The starting design is a 65-residue helical minibinder, modelled against an Amphi-Trp domain-containing protein from Halobacteria.

Target sequence: MAEAGTDPTVIESLAVTTEDVVAAVEASDRDRRDAVLRVTPPFSPRMRARLHVEGGEGTYEGPEPIHVEPRAFVSDDVPRFPGRGAERWRSSVRDALQKRVILDTCSGRLTVRVSYLG

Starting binder: PIKKIAEFVVEKFGKDDLRRYLKEGNYKMIKDHIFIAYIKAGIGPPDYLSEEELQQFIKELKKLV

Every structure and binding outcome here comes from prediction, not measurement.

The binder's third helix supplies most of the interface. Its M29 lies along target V53 to G56, where a strand runs into a glycine-rich loop, while I36 meets target A35 and L51. Against a target helix, I39 rests on target A23, E26 and A27, and K40 pairs with target E19 and D20. The first helix adds K12 and F13 near target L51, and the second reaches target G56.

Each trial mutates the parent sequence, meaning the best design so far. Residues belong to the binder unless marked as the target's.

## Trial 1: F13M, M29R

F13 covers target L51 and V53, and M29 follows target V53 to G56. On this prediction, F13M with M29R would make binding far weaker. The variant cannot be placed reliably. Losing an aromatic ring and adding charge beside a hydrophobic patch are both plausible causes.

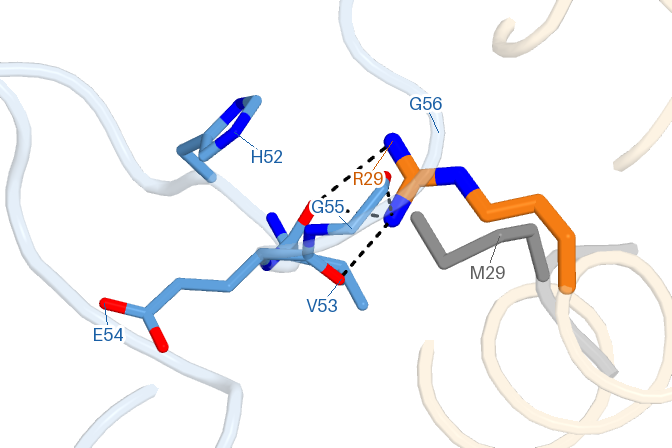
M29R beside target H52 to G56, with the old side chain gray, the new one orange and target residues blue. The close-ups each come from a single predicted structure, whose polar contacts are dashed; the text follows the consensus of the predictions, so the two can differ.

## Trial 2: F13D, H33M, F35Q, P45D

F13 and H33 share target V53, while F35 and P45 lean on target R33 and R30, respectively. Following these mutations, the target is expected to be bound less well than by the parent sequence. No dependable complex emerges. Three nonpolar side chains become polar or charged, which may weaken packing.

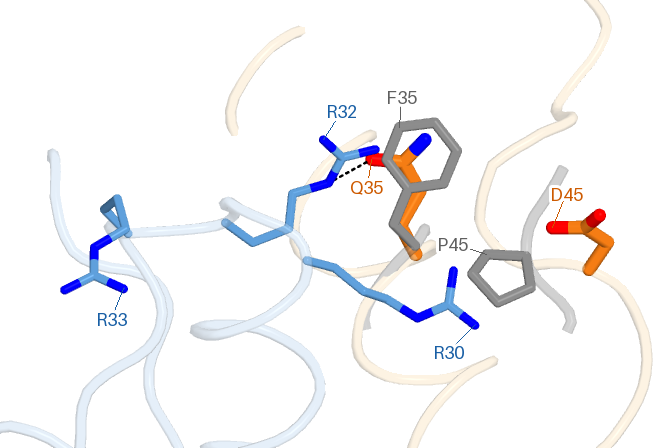
F35Q and P45D near target R30, R32 and R33.

## Trial 3: F8K, G44E

Neither F8, in the first helix, nor G44, in the loop after the third, touches the target consistently. As a variant of the parent sequence, F8K with G44E is a stronger predicted binder, and both mutations are carried forward.

E44 forms a salt bridge with target R30, D32 gains one with target R32, and K8 has no lasting partner. An acid probably suits this arginine-rich patch, though neither mutation is tested alone.

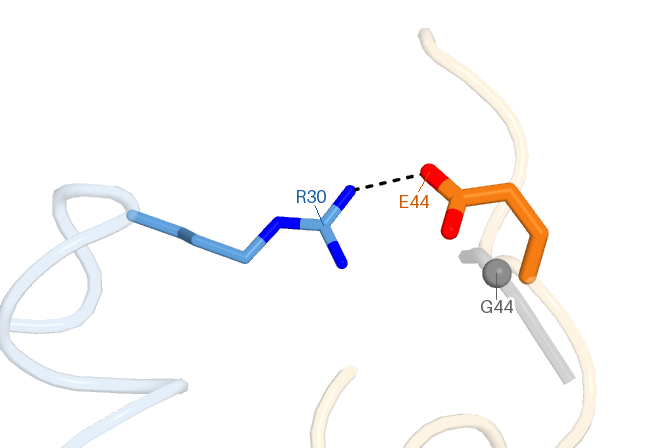
G44E with target R30.

## Trial 4: F13Y, D32E, I36V, I39M

F13 now touches target V53, D32 pairs with target R32, and I36 and I39 flank target A27. Introduced into the parent sequence, these mutations produce a large loss in predicted binding. The binder's position becomes uncertain. Each change is conservative, but together they may disturb a close fit.

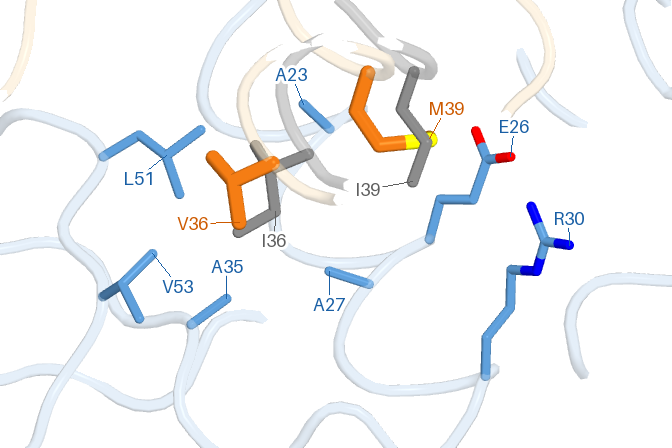
I39M and I36V among target A23, A27, L51 and V53.

## Trial 5: R20F, G42N

R20, in the second helix, hydrogen-bonds to the backbone of target G56, whereas loop residue G42 has no regular contact. With R20F and G42N, predicted binding suffers. F20 only grazes target G56, as N42 does target R90. Phenylalanine's side chain cannot make the hydrogen bond, a likely cost, and replacing glycine may also strain the loop.

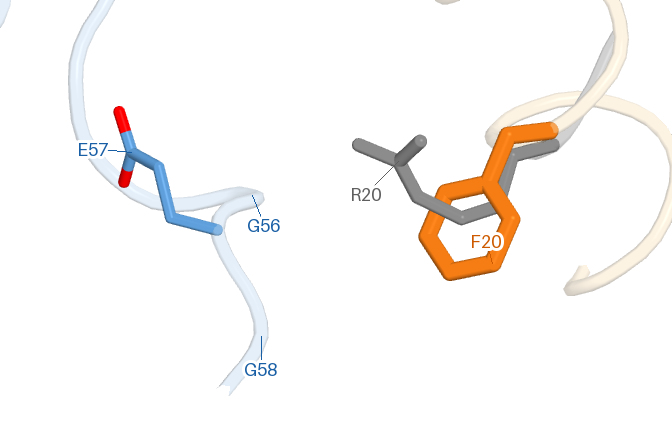
R20F beside target G56, E57 and G58.

## Trial 6: D32Y, F35Q

In the third helix, D32 pairs with target R32 close to the like-charged target D34, and F35 lies against target R30 and R32. On this prediction, D32Y with F35Q would weaken binding.

Y32 spreads over target R32, D34 and V53, and Q35 hydrogen-bonds to target R32. These contacts apparently fail to repay the loss of the phenylalanine, the D32 salt bridge and the pairing of K28 with target D34.

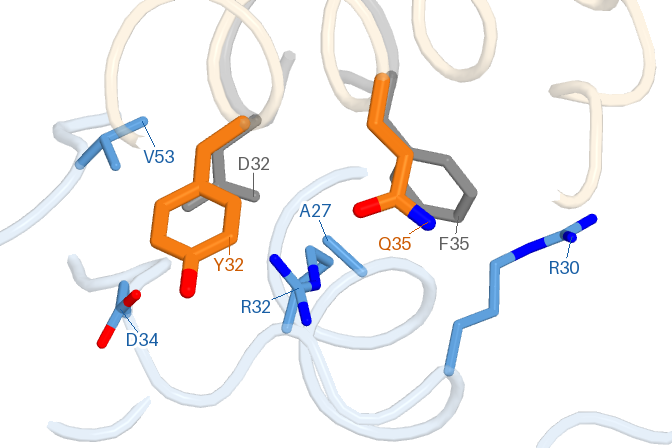
D32Y and F35Q with target R30, R32, D34 and V53.

## Trial 7: K40R, E44V

K40 bridges to target E19 and D20, and E44 to target R30. Following K40R and E44V, the target is predicted to be bound about as well as before, so the parent sequence stays.

R40 still pairs with target E19, but V44 finds no partner and D32 loses its bridge to target R32. The contacts do not explain the unchanged result, which suggests that some modelled salt bridges are dispensable.

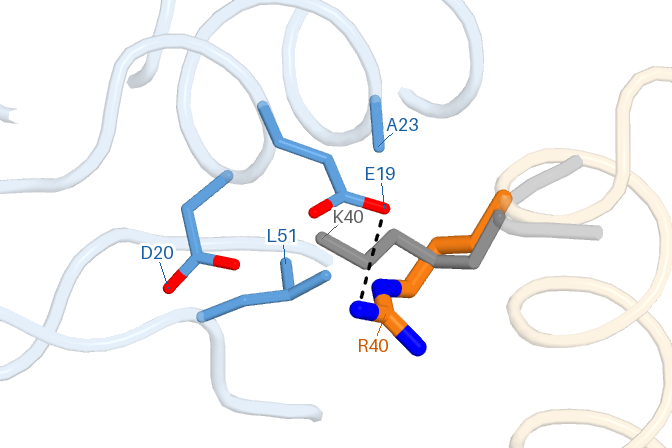
K40R near target E19, D20, A23 and L51.

## Trial 8: K12H, F13L, F35R, E44D

K12 brushes target D20, F13 meets target V53, and F35 and E44 both engage target R30. This variant of the parent sequence is a weaker predicted binder.

L13 shifts to target H52, R35 pairs with target D31 but sits near the positive target R33, and D44 retains the bridge to target R30. Salt bridges rearrange elsewhere too. Reduced aromatic packing and charge repulsion may both contribute.

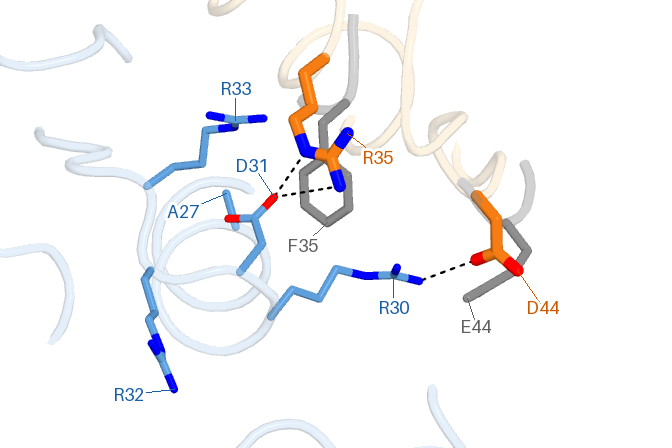
F35R and E44D beside target R30 to R33.

## Trial 9: R20K, K28R

R20 bonds to the backbone of target G56, and K28, in the third helix, pairs with target D34. Introduced together, R20K and K28R produce essentially no net change in computed binding and are not kept. Both contacts survive, and R28 adds a hydrogen bond to the backbone of target G55. Either basic side chain seems able to serve at these positions.

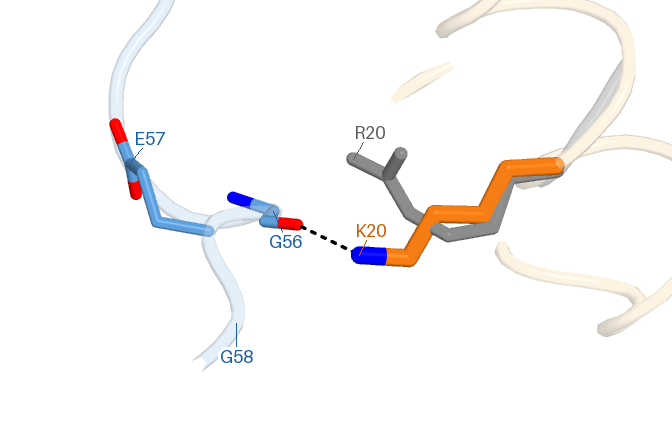
R20K next to target G56, E57 and G58.

## Trial 10: R20K, F35Y, K40E, E44K

R20 reaches target G56, F35 and E44 contact target R30, and K40 faces target E19 and D20. With these four mutations, predicted binding suffers badly.

Y35 preserves its packing, but E40 sits near the negative target D20, K44 loses target R30, and K20 merely skims target E57. The charge reversals are the likeliest cause, since each turns an attraction into a potential repulsion.

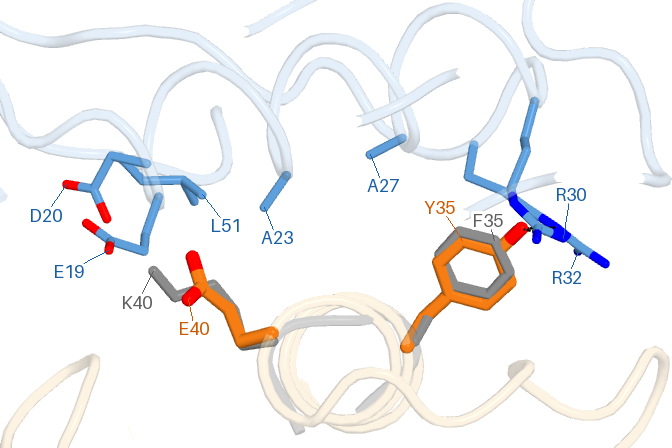
K40E and F35Y with target E19, D20, R30 and R32.

## Trial 11: E7K, H33N

E7, in the first helix, has no persistent target contact, while H33, in the third, rests on target V53. On this prediction, E7K with H33N would make binding much weaker. No trustworthy arrangement is found. Asparagine may be too short and polar beside the valine, or the charge reversal may act indirectly.

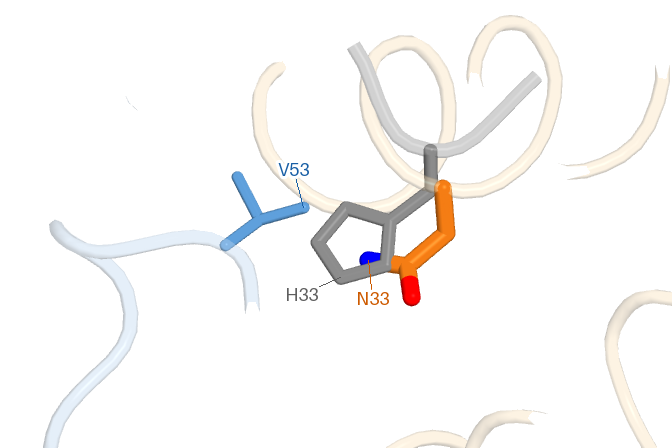
H33N beside target V53.

## Trial 12: R20Y, M29G, D32Y, I39Y

R20 and M29 hold the target's glycine-rich loop, D32 pairs with target R32, and I39 sits on the target helix. After these mutations, the target is expected to be bound far worse than by the parent sequence. The model settles on no clear placement. Glycine removes a side chain and can destabilize a helix, and tyrosine may crowd the target's alanines at position 39.

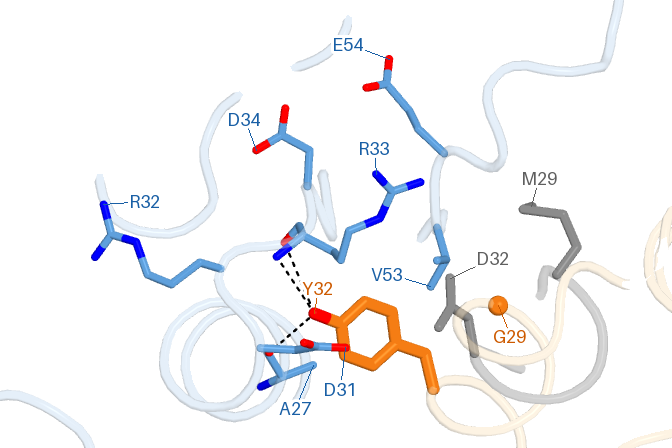
D32Y and M29G near target R32, D34, V53 and E54.

## Trial 13: M29I, I36H, I39N, K40F

These residues line the third helix, from M29 on the target loop, through I36 and I39 at target A27, to K40 at target E19 and D20. The variant is a far weaker predicted binder than the parent sequence. Its contacts cannot be read with confidence, but polar replacements for both isoleucines plausibly spoil the hydrophobic centre.

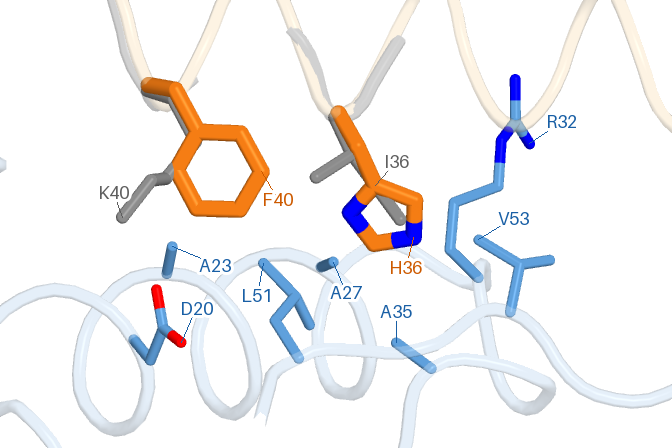
K40F and I36H, laid onto the earlier design's pose, with target D20, A23, A27 and L51.

## Trial 14: K28R, D32S, I39E, K40R

K28, D32 and K40 form salt bridges with target D34, R32 and the E19/D20 pair, respectively, and I39 covers target A23, E26 and A27. In the parent sequence, these mutations produce a steep loss in computed binding, with no well-defined complex.

K28R and K40R appear in earlier neutral variants, so suspicion falls on D32S and especially I39E, which would put an acid beside target E26.

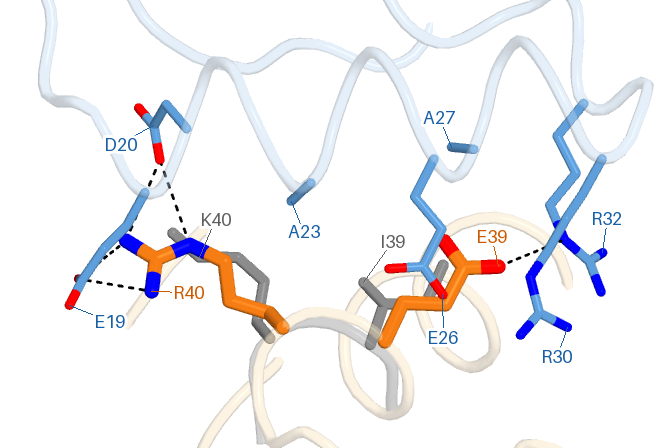
I39E and K40R facing target E19, D20, A23, E26 and A27.

## Trial 15: N26L, I39L

N26 is a loop residue without a stable target contact, and I39 spans target A23, E26 and A27. With N26L and I39L, modelled binding suffers. L26 remains unengaged, L39 loses target A23, and Y21 comes off target G56. Isoleucine's branching may fit this helix better than leucine's, although N26L could share the blame.

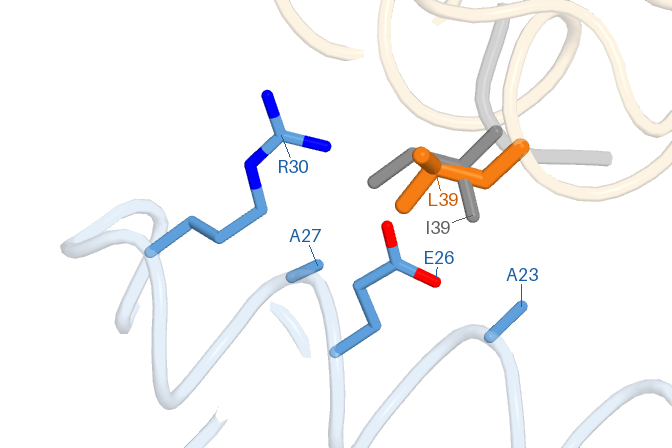
I39L against target A23, E26, A27 and R30.

## Trial 16: M29Q, I36V, K40A, E44D

M29 lies along the target loop, I36 touches target A27 and L51, K40 pairs with target E19 and D20, and E44 with target R30. On this prediction, the four mutations would make binding far stronger, and all enter the parent sequence.

Q29 hydrogen-bonds to the backbone of target E54 and G55, and V36 nestles against target L51 and V53. D44, though near target E26, bridges to target R30 and R90 and bonds to the backbone of target G85. A40 gives up the lysine's salt bridges, and K28 loses its own.

Glycine-rich loops leave backbone accessible, which probably suits glutamine's amide, and smaller residues at 36 and 40 may let the helix settle differently. The credit belongs to the combination.

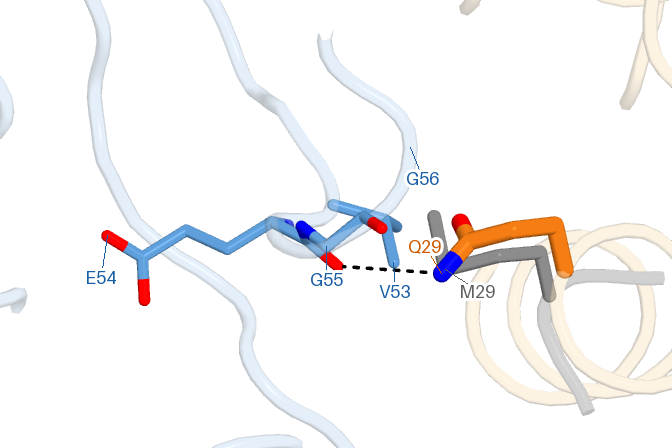
M29Q along target V53 to G56.

## Trial 17: H33M, D44E

H33 rests on target V53, and D44 contacts target R30, R84, G85 and R90. Following H33M and D44E, the target is predicted to be bound better than by the parent sequence, and both are kept.

M33 makes only glancing contact with target V53, and E44 retains just the bridge to target R30, so local contacts do not explain the gain. It may arise elsewhere: D17 now pairs with target R38, and Q29 bonds to the backbone of target V53 and G56. H33M also appears in the weaker variant of trial 2, a reminder that a group's result need not apply to each member.

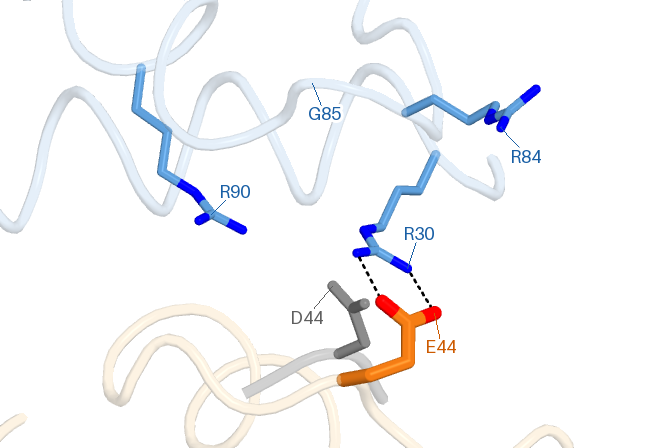
D44E with target R30, R84, G85 and R90.

## Trial 18: K8G, A40E

K8 now pairs with target E19, and A40 lightly touches target E19 and A23. As a variant of the parent sequence, K8G with A40E is a much weaker predicted binder, and its docking is unresolved. As in trial 10, glutamate at 40 is probably repelled by the target's acids, while G8 removes a favorable charge and may loosen the first helix.

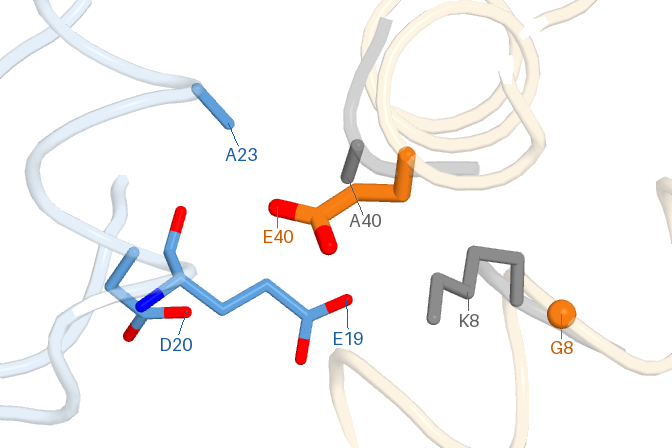
A40E and K8G near target E19, D20 and A23.

## Trial 19: K8L, K12T, F13W, R20V

K8 and K12 pair with target E19, K12 also with target D20, F13 covers target L51 to V53, and R20 bonds to target G56. Introduced together, these mutations produce a large loss in predicted binding. No reliable structure shows why, but three interacting basic side chains disappear, and tryptophan may be too bulky for the strand.

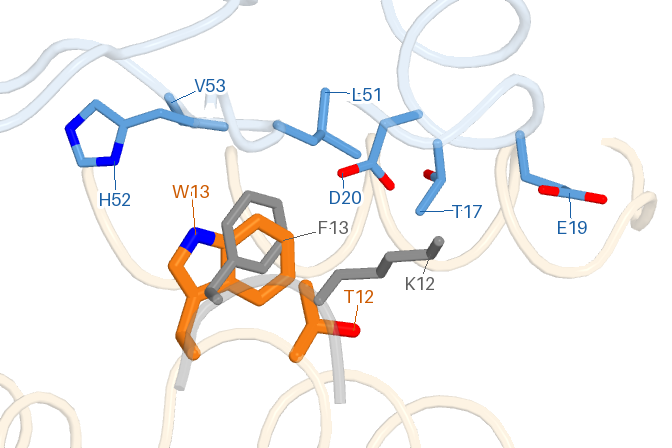
F13W and K12T with target E19, D20 and L51 to V53.

## The resulting design

The best design comes from trial 17 and is predicted to bind far better than the start. It carries F8K, M29Q, H33M, I36V, K40A and G44E.

Final binder: PIKKIAEKVVEKFGKDDLRRYLKEGNYKQIKDMIFVAYIAAGIEPPDYLSEEELQQFIKELKKLV

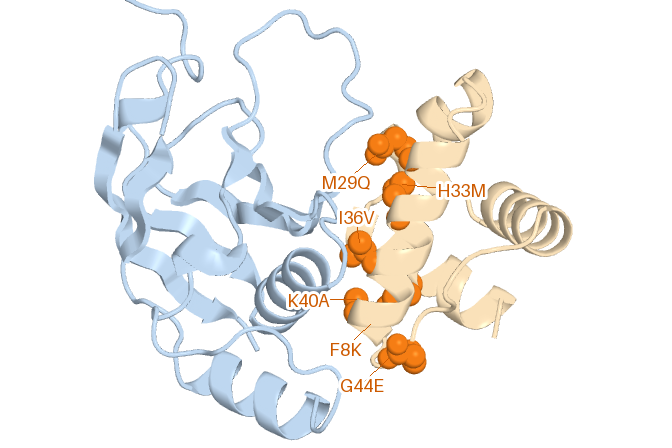
The whole final complex, with the target pale blue, the binder pale orange and side chains that differ from the start as orange spheres.

## What this target wants

The predictions favor a closely fitted hydrophobic centre: F13 and V36 on target L51 and V53, and I39 over target A23 and A27. Every variant replacing F13 or I39 fares worse, although always alongside other mutations. Along the target's glycine-rich loop, they favor side chains that can hydrogen-bond to backbone, such as glutamine at 29 and arginine or lysine at 20.

Around that centre, they favor complementary charge. K8 and K12 face the target's E19/D20 patch, while D17, D32 and an acid at 44 meet target arginines, with F35 and P45 packing alongside. Some of these salt bridges appear expendable, and the best combination has only alanine at 40, along with methionine at 33.

The predictions argue against an acid at 40, polar or bulky replacements at 39, removing the aromatic ring at 35, and stripping positive charge from positions 8 and 12.